Mutation trials on a 69-residue minibinder

The target was a nuclear transport factor 2 family protein from an unclassified Mycobacterium.

Target sequence: MSDLLSEDQRQVTEATRGVITAAYTAAKASDMARITEILDPDVVLHEAASLGNGGVHRGIQNVLQAMAYVFETFDMAKLTVDDIVVDRELAVGLVNLVFRDREGGCSVAEVWRVHDGRIVEVRPFYWDTAAIIGAAS

Starting binder sequence: GLLIVLFDKENKLKFNVTASDDEEIEEVLKKVDEESKKLILKALDLFKKGKGETYENENGFEAVVRKIR

Predicted starting complex, target first:
Amino acid sequence: MSDLLSEDQRQVTEATRGVITAAYTAAKASDMARITEILDPDVVLHEAASLGNGGVHRGIQNVLQAMAYVFETFDMAKLTVDDIVVDRELAVGLVNLVFRDREGGCSVAEVWRVHDGRIVEVRPFYWDTAAIIGAAS
Amino acid sequence: GLLIVLFDKENKLKFNVTASDDEEIEEVLKKVDEESKKLILKALDLFKKGKGETYENENGFEAVVRKIR
């Protein structure tokens, strides 16, 4: 099957893959300074409504605060990435998070949008938010 | 303007602000503790010299300084 993307679209796709790969590498290392560097100032996080940090968070300051919930809930060193699917500026990361303070974890499909080498939007879809709510309490 | 963000040695967010000019940066510096002030000033110096956007001190605290819109 030949690639249906133009050469310019393929270059954008690989740039997006690079950004999201760097984001997951930084997240696994708990490198918040690096994550801060790749977030767009106007980034939007659409966090699952039922979580402690649920709702829409706009702007880099608010998104950083909302991400702290995730880094406190999960042992990020145990993050695994099954795949990153990328089409131009859109990416979906298929990842597994492991709870920090109890057994188990959660698989997540994370939808990312990238623009000019920066993350402009993220929307995680958790397999089981009920399990996460129990861990955060 | 500039984004200024500080993280403690456990990578927890301590502080973040945007500043549009040097006067706003000075106001930020008046509101932070002396260790944060030293960290921000060093990170700003390195940023202005083109030596990077991130600086980590001896205690593992980090500052990020980034140009923004």

Nothing here was measured; every structure and outcome is a prediction.

Trial 1. With leucine in place of Phe7, the binder was predicted to grip the target about the same. The starting design had no reliable placement on the target. Leu7, on the binder's first strand, rested against target Met32 and Ala33, but brought no advantage, so the start remained the working design.

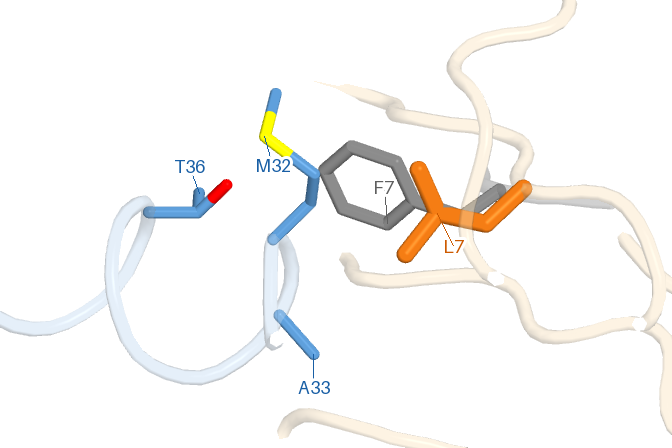
Leucine (orange) in place of binder Phe7 (gray), with target Met32, Ala33 and Thr36 in blue. Only one of the repeated predictions is pictured each time, with dashes for its possible hydrogen bonds; only those that persist from model to model count as bonds in the text.

Trial 2. Putting arginine in place of Leu13 was expected to weaken binding. Neither version settled into a convincing pose, so contacts could not explain the cost of this loop mutation. Leu13 stayed.

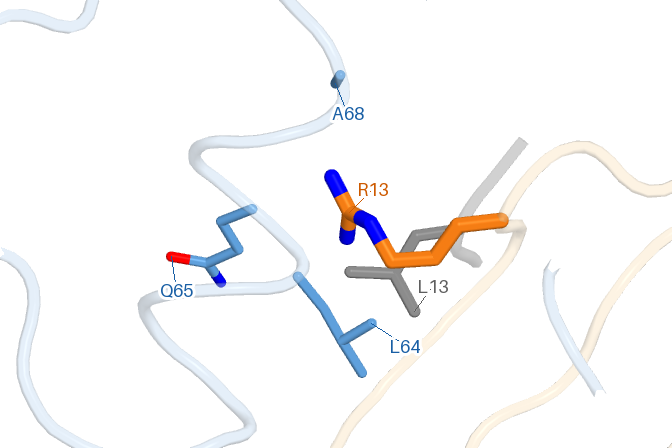
Arginine in place of binder Leu13, with target Leu64, Gln65 and Ala68.

Trial 3. Carrying threonine in place of Val17, the binder was predicted to attach about as firmly as before. This second-strand mutation added a hydroxyl while keeping valine's branched shape. The pose remained uncertain, and threonine was not adopted.

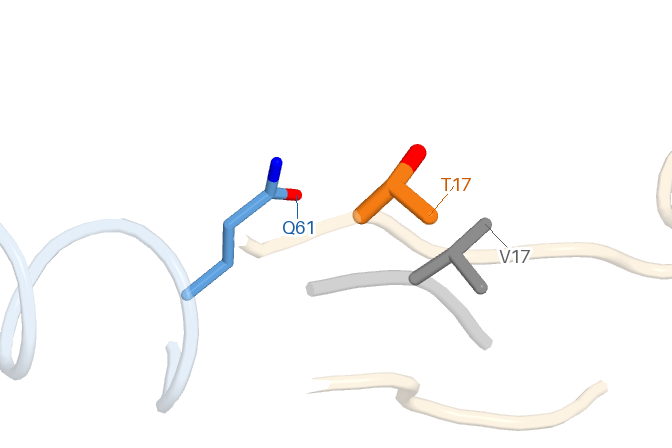
Threonine in place of binder Val17, with target Gln61.

Trial 4. The prediction for glutamate in place of Val17 was an improvement. The binder now had a credible pose, although Glu17 only grazed target Gln61, too little contact to explain the gain. Glu17 entered the working design.

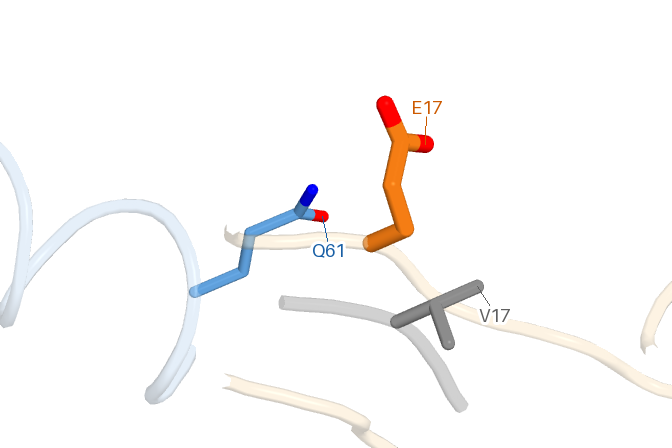
Glutamate in place of binder Val17, with target Gln61.

Trial 5. According to the prediction, the variant with lysine in place of Glu62 bound better than the working design. On the binder's fourth strand, Glu62 had sat near the similarly negative target Asp31, whereas Lys62 lay against target Ala33. Relief of that repulsion probably helped. Elsewhere, binder Arg66 gained a hydrogen bond to the backbone of target Glu37, while binder Arg69 lost its salt bridge to target Asp42. Lys62 was kept.

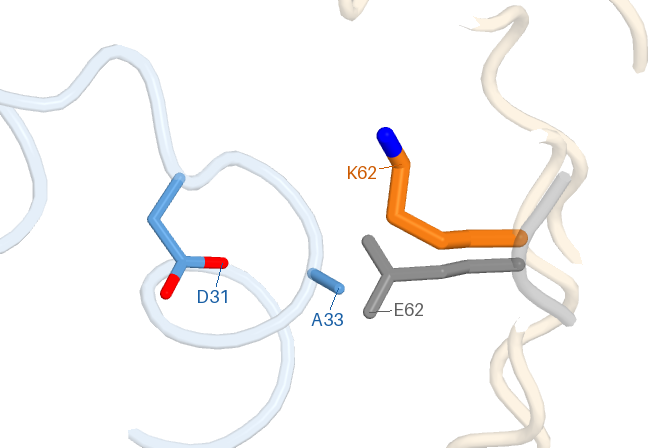
Lysine in place of binder Glu62, with target Asp31 and Ala33.

Trial 6. Together, histidine in place of Phe7 and valine in place of Leu13 severely compromised predicted affinity. Phe7 had rested on target Met32 and Ala33, and Leu13 on target Gln65; the variant had no dependable pose. Either the more polar ring or the shorter loop side chain could have spoiled that packing. Both were dropped.

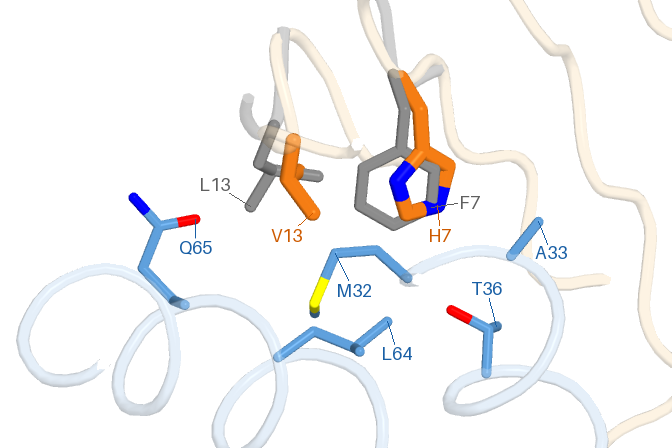
Histidine and valine in place of binder Phe7 and Leu13, overlaid on the earlier pose, with target Met32, Ala33, Leu64 and Gln65.

Trial 7. With methionine in place of Leu3, the modelled grip was far worse. Leu3, on the first strand, had nestled against target Ile60 and Gln61, and without it the pose became uncertain. Methionine is also hydrophobic, which suggested that leucine's branched, less flexible shape mattered. Leu3 stayed.

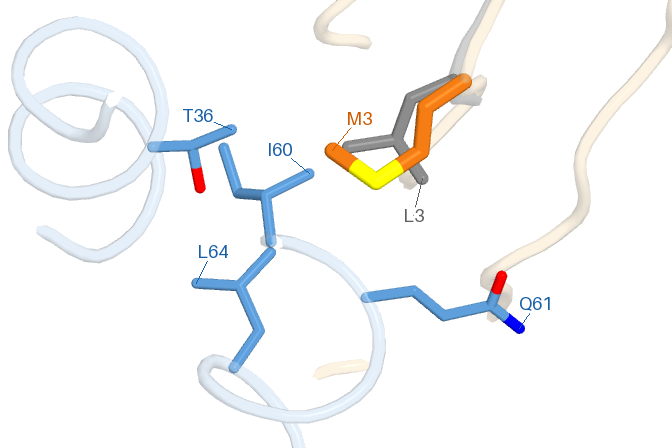
Methionine in place of binder Leu3, with target Thr36, Ile60, Gln61 and Leu64.

Trial 8. Introducing aspartate in place of Asn11 and arginine in place of Glu17 was expected to make binding weaker. Binder loop residue Asn11 had hydrogen-bonded to the backbone of target Ser30. Asp11 touched target Ser30 and Met32, but lost that bond and brought negative charge near target Asp31. That looked unfavorable, though Arg17, which like glutamate only brushed target Gln61, could have contributed. Binder Arg69 regained its salt bridge, but neither mutation was kept.

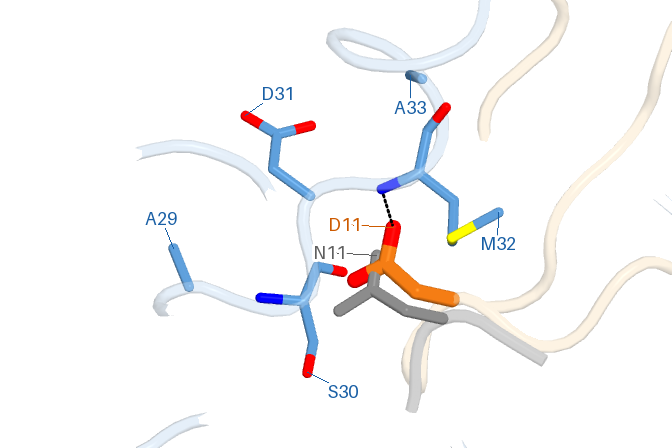
Aspartate in place of binder Asn11, with target Ser30, Asp31 and Met32.

Trial 9. Carrying tyrosine in place of Glu53 and glutamine in place of Arg66, the binder was predicted to attach far less firmly. Arg66, on the fourth strand, had hydrogen-bonded to the target backbone at Thr36, Glu37 and Leu39, while loop residue Glu53 had scarcely reached target Glu37 and Arg118. The variant could not be placed reliably and was discarded. Losing arginine seemed the likelier cause, but was not tested alone.

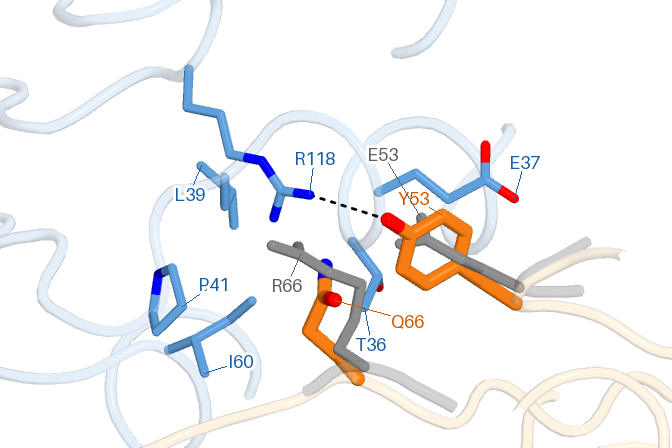
Tyrosine and glutamine in place of binder Glu53 and Arg66, with target Thr36, Glu37, Leu39 and Arg118.

Trial 10. The computed result for threonine in place of Val5 and glutamine in place of Arg66 was a large setback. No trustworthy pose remained. Threonine added polarity where the first strand had met target Leu64, and glutamine lacked the reach and charge with which arginine had engaged the target backbone. Either could have hurt, and neither was kept.

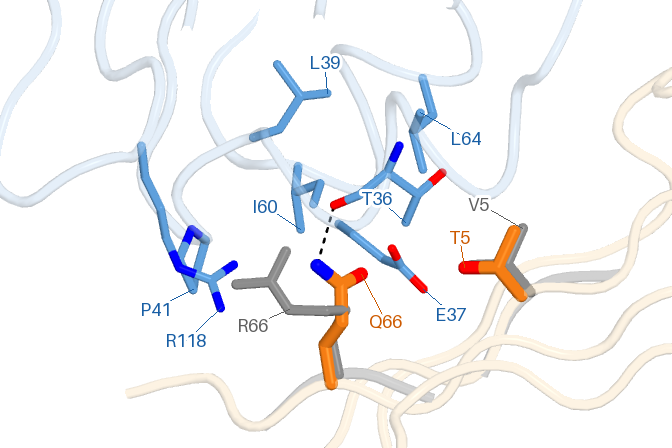
Threonine and glutamine in place of binder Val5 and Arg66, with target Thr36, Glu37, Leu39 and Leu64.

Trial 11. In the prediction, the variant with serine in place of Asn11 and arginine in place of Lys67 bound better than the working design. Ser11 preserved the hydrogen bond to the backbone of target Ser30 and added packing against target Met32. Binder position 67, on the fourth strand, only skimmed target Pro41 before and after. Salt bridges also formed from binder Lys62 and Arg69 to target Asp31 and Asp42, respectively. The credit could not be divided, and both mutations were carried forward.

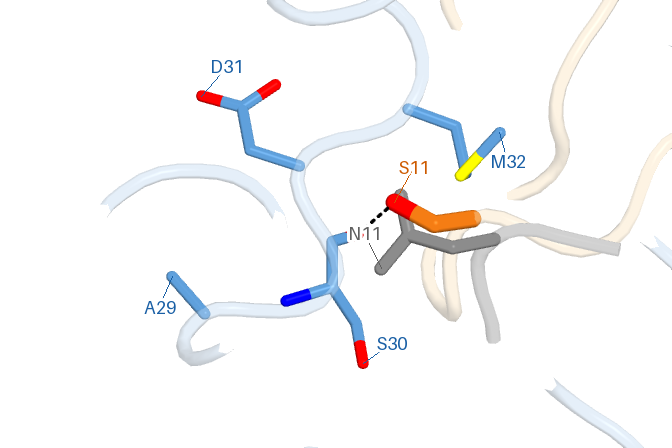
Serine in place of binder Asn11, with target Ser30, Asp31 and Met32.

Trial 12. Together, isoleucine in place of Leu13 and valine in place of Ile68 boosted predicted affinity. Ile13 kept the contact with target Gln65 and also reached target Leu64. On the fourth strand, Val68 still brushed target Pro41 but gave up a faint contact with target Ile60. The added hydrophobic packing was a plausible explanation, though not an isolated one. Both joined the working design.

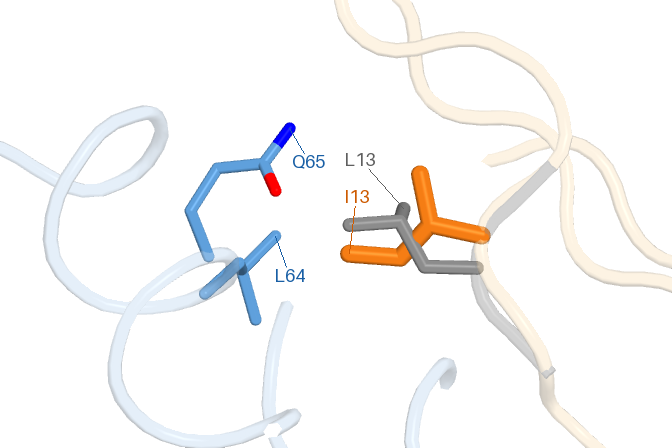
Isoleucine in place of binder Leu13, with target Leu64 and Gln65.

Trial 13. With leucine in place of Glu53, the binder was predicted to grip the target less well. By now Glu53 formed a salt bridge with target Arg118. Leucine instead leaned on target Glu37, apparently a poor exchange for a charge pair. Glu53 stayed.

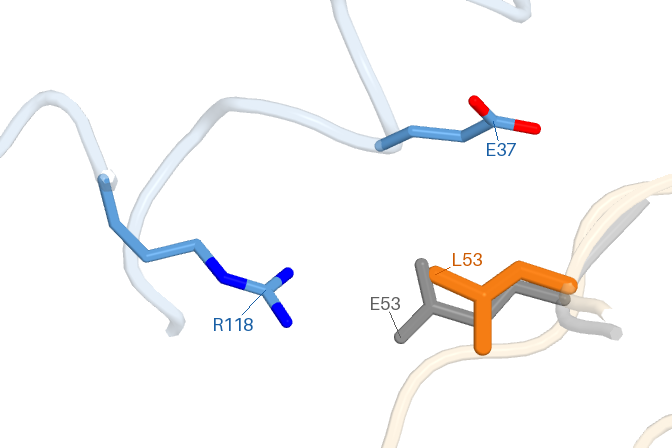
Leucine in place of binder Glu53, with target Glu37 and Arg118.

Trial 14. Putting tyrosine in place of Phe7 was expected to leave binding about the same. The ring still lay on target Met32 and Ala33, and gained a hydrogen bond to target Thr36. However, binder Val5 lost its packing against target Leu64, and binder Arg66 shifted its packing from target Ile60 to Glu37. Gains and losses may have cancelled, and Phe7 was retained.

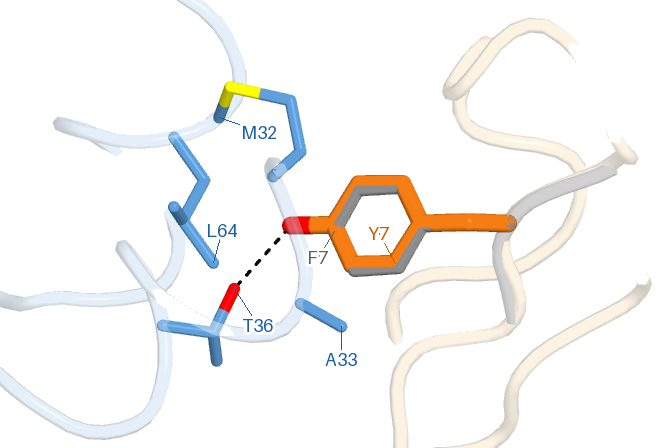
Tyrosine in place of binder Phe7, with target Met32, Ala33, Thr36 and Leu64.

Trial 15. Carrying serine in place of Ile13 and aspartate in place of Glu53, the modelled binder attached far less firmly. Its pose became unreliable. Small, polar serine may have forfeited the packing against target Leu64 and Gln65, and aspartate may have been too short to bridge to target Arg118. Both were rejected.

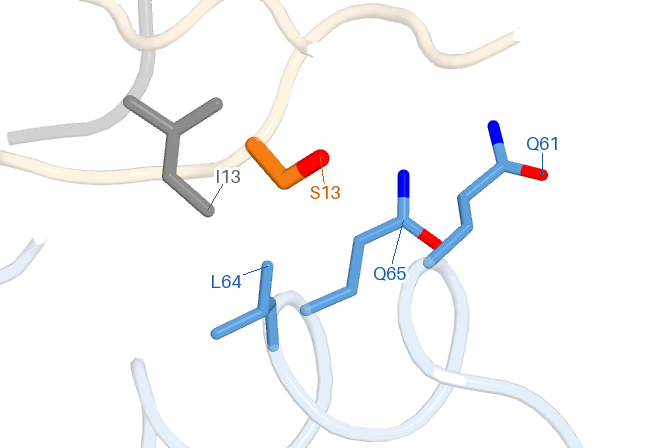
Serine in place of binder Ile13, with target Gln61, Leu64 and Gln65.

Trial 16. The prediction for valine in place of Glu17, a return to the starting residue, was a large setback. Both side chains hardly met target Gln61, yet binder Ile13 lost its packing against target Gln65, as did binder Arg66 against target Ile60. Glutamate might have acted indirectly, through the binder's conformation or seating, and it was retained.

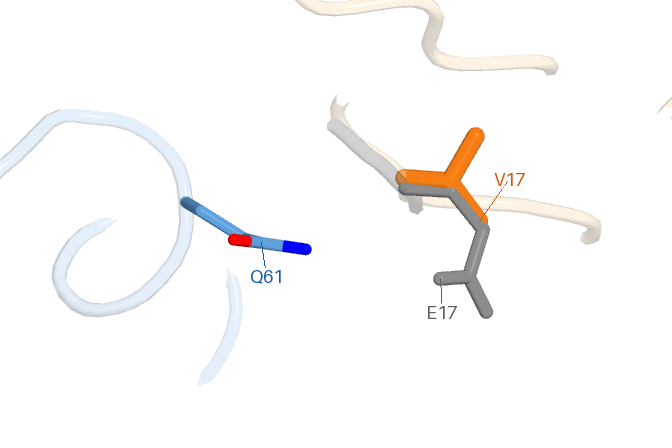
Valine in place of binder Glu17, with target Gln61.

Trial 17. According to the prediction, the variant with asparagine in place of Arg66 and tyrosine in place of Arg69 bound far worse than the working design. Arg66 had bonded to the target backbone, and Arg69, at the binder's tail, had paired with target Asp42. The neutral replacements left no convincing pose, presumably because one or both interactions failed. Neither was adopted.

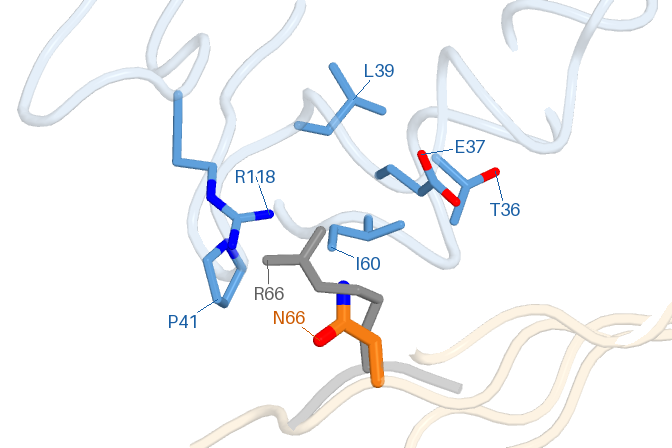
Asparagine in place of binder Arg66, overlaid on the earlier pose, with target Thr36, Glu37, Leu39 and Ile60.

The best design overall came from trial 12, carrying Ser11, Ile13, Glu17, Lys62, Arg67 and Val68. It was predicted to bind far better than the start, with a confidently modelled interface.

Final binder sequence: GLLIVLFDKESKIKFNETASDDEEIEEVLKKVDEESKKLILKALDLFKKGKGETYENENGFKAVVRRVR

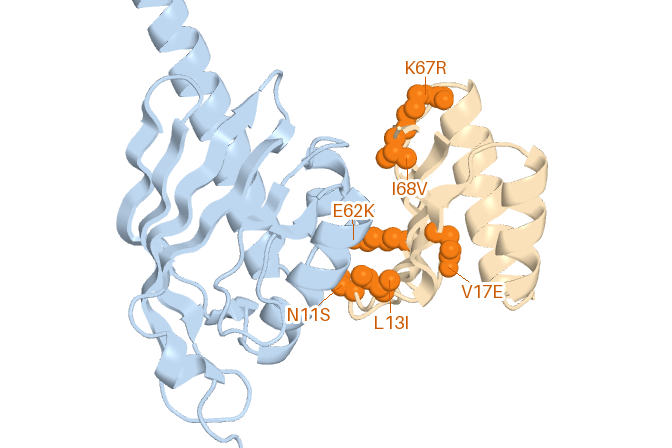
The final complex, with the target pale blue, the binder pale orange and side chains that differ from the start as orange spheres.

For this target, the predictions favored a hydrophobic face on the binder: Leu3 against target Ile60 and Gln61, Val5 and Ile13 against target Leu64, Phe7 or tyrosine over target Met32 and Ala33, and Val64 against target Ala33 and Thr36. Around it they favored complementary charges, with binder Lys62, Arg69 and Glu53 facing target Asp31, Asp42 and Arg118, respectively. Hydrogen bonds to the target backbone came from a small, neutral Ser11 and a long Arg66, tolerated despite nearby target Arg118. Binder Asn16 and Thr54, never varied, bonded to target Gln61 and Glu37. Glutamate was preferred at binder position 17 despite its slight contact.

On the binder, the predictions argued against methionine at 3, arginine at 13, valine at 17, leucine at 53 and glutamate at 62. With less certainty, because the mutations came in pairs, they also disfavored aspartate at 11, more polar residues such as Thr5, His7 and Ser13 on the hydrophobic face, and replacing Arg66 with a shorter, neutral side chain.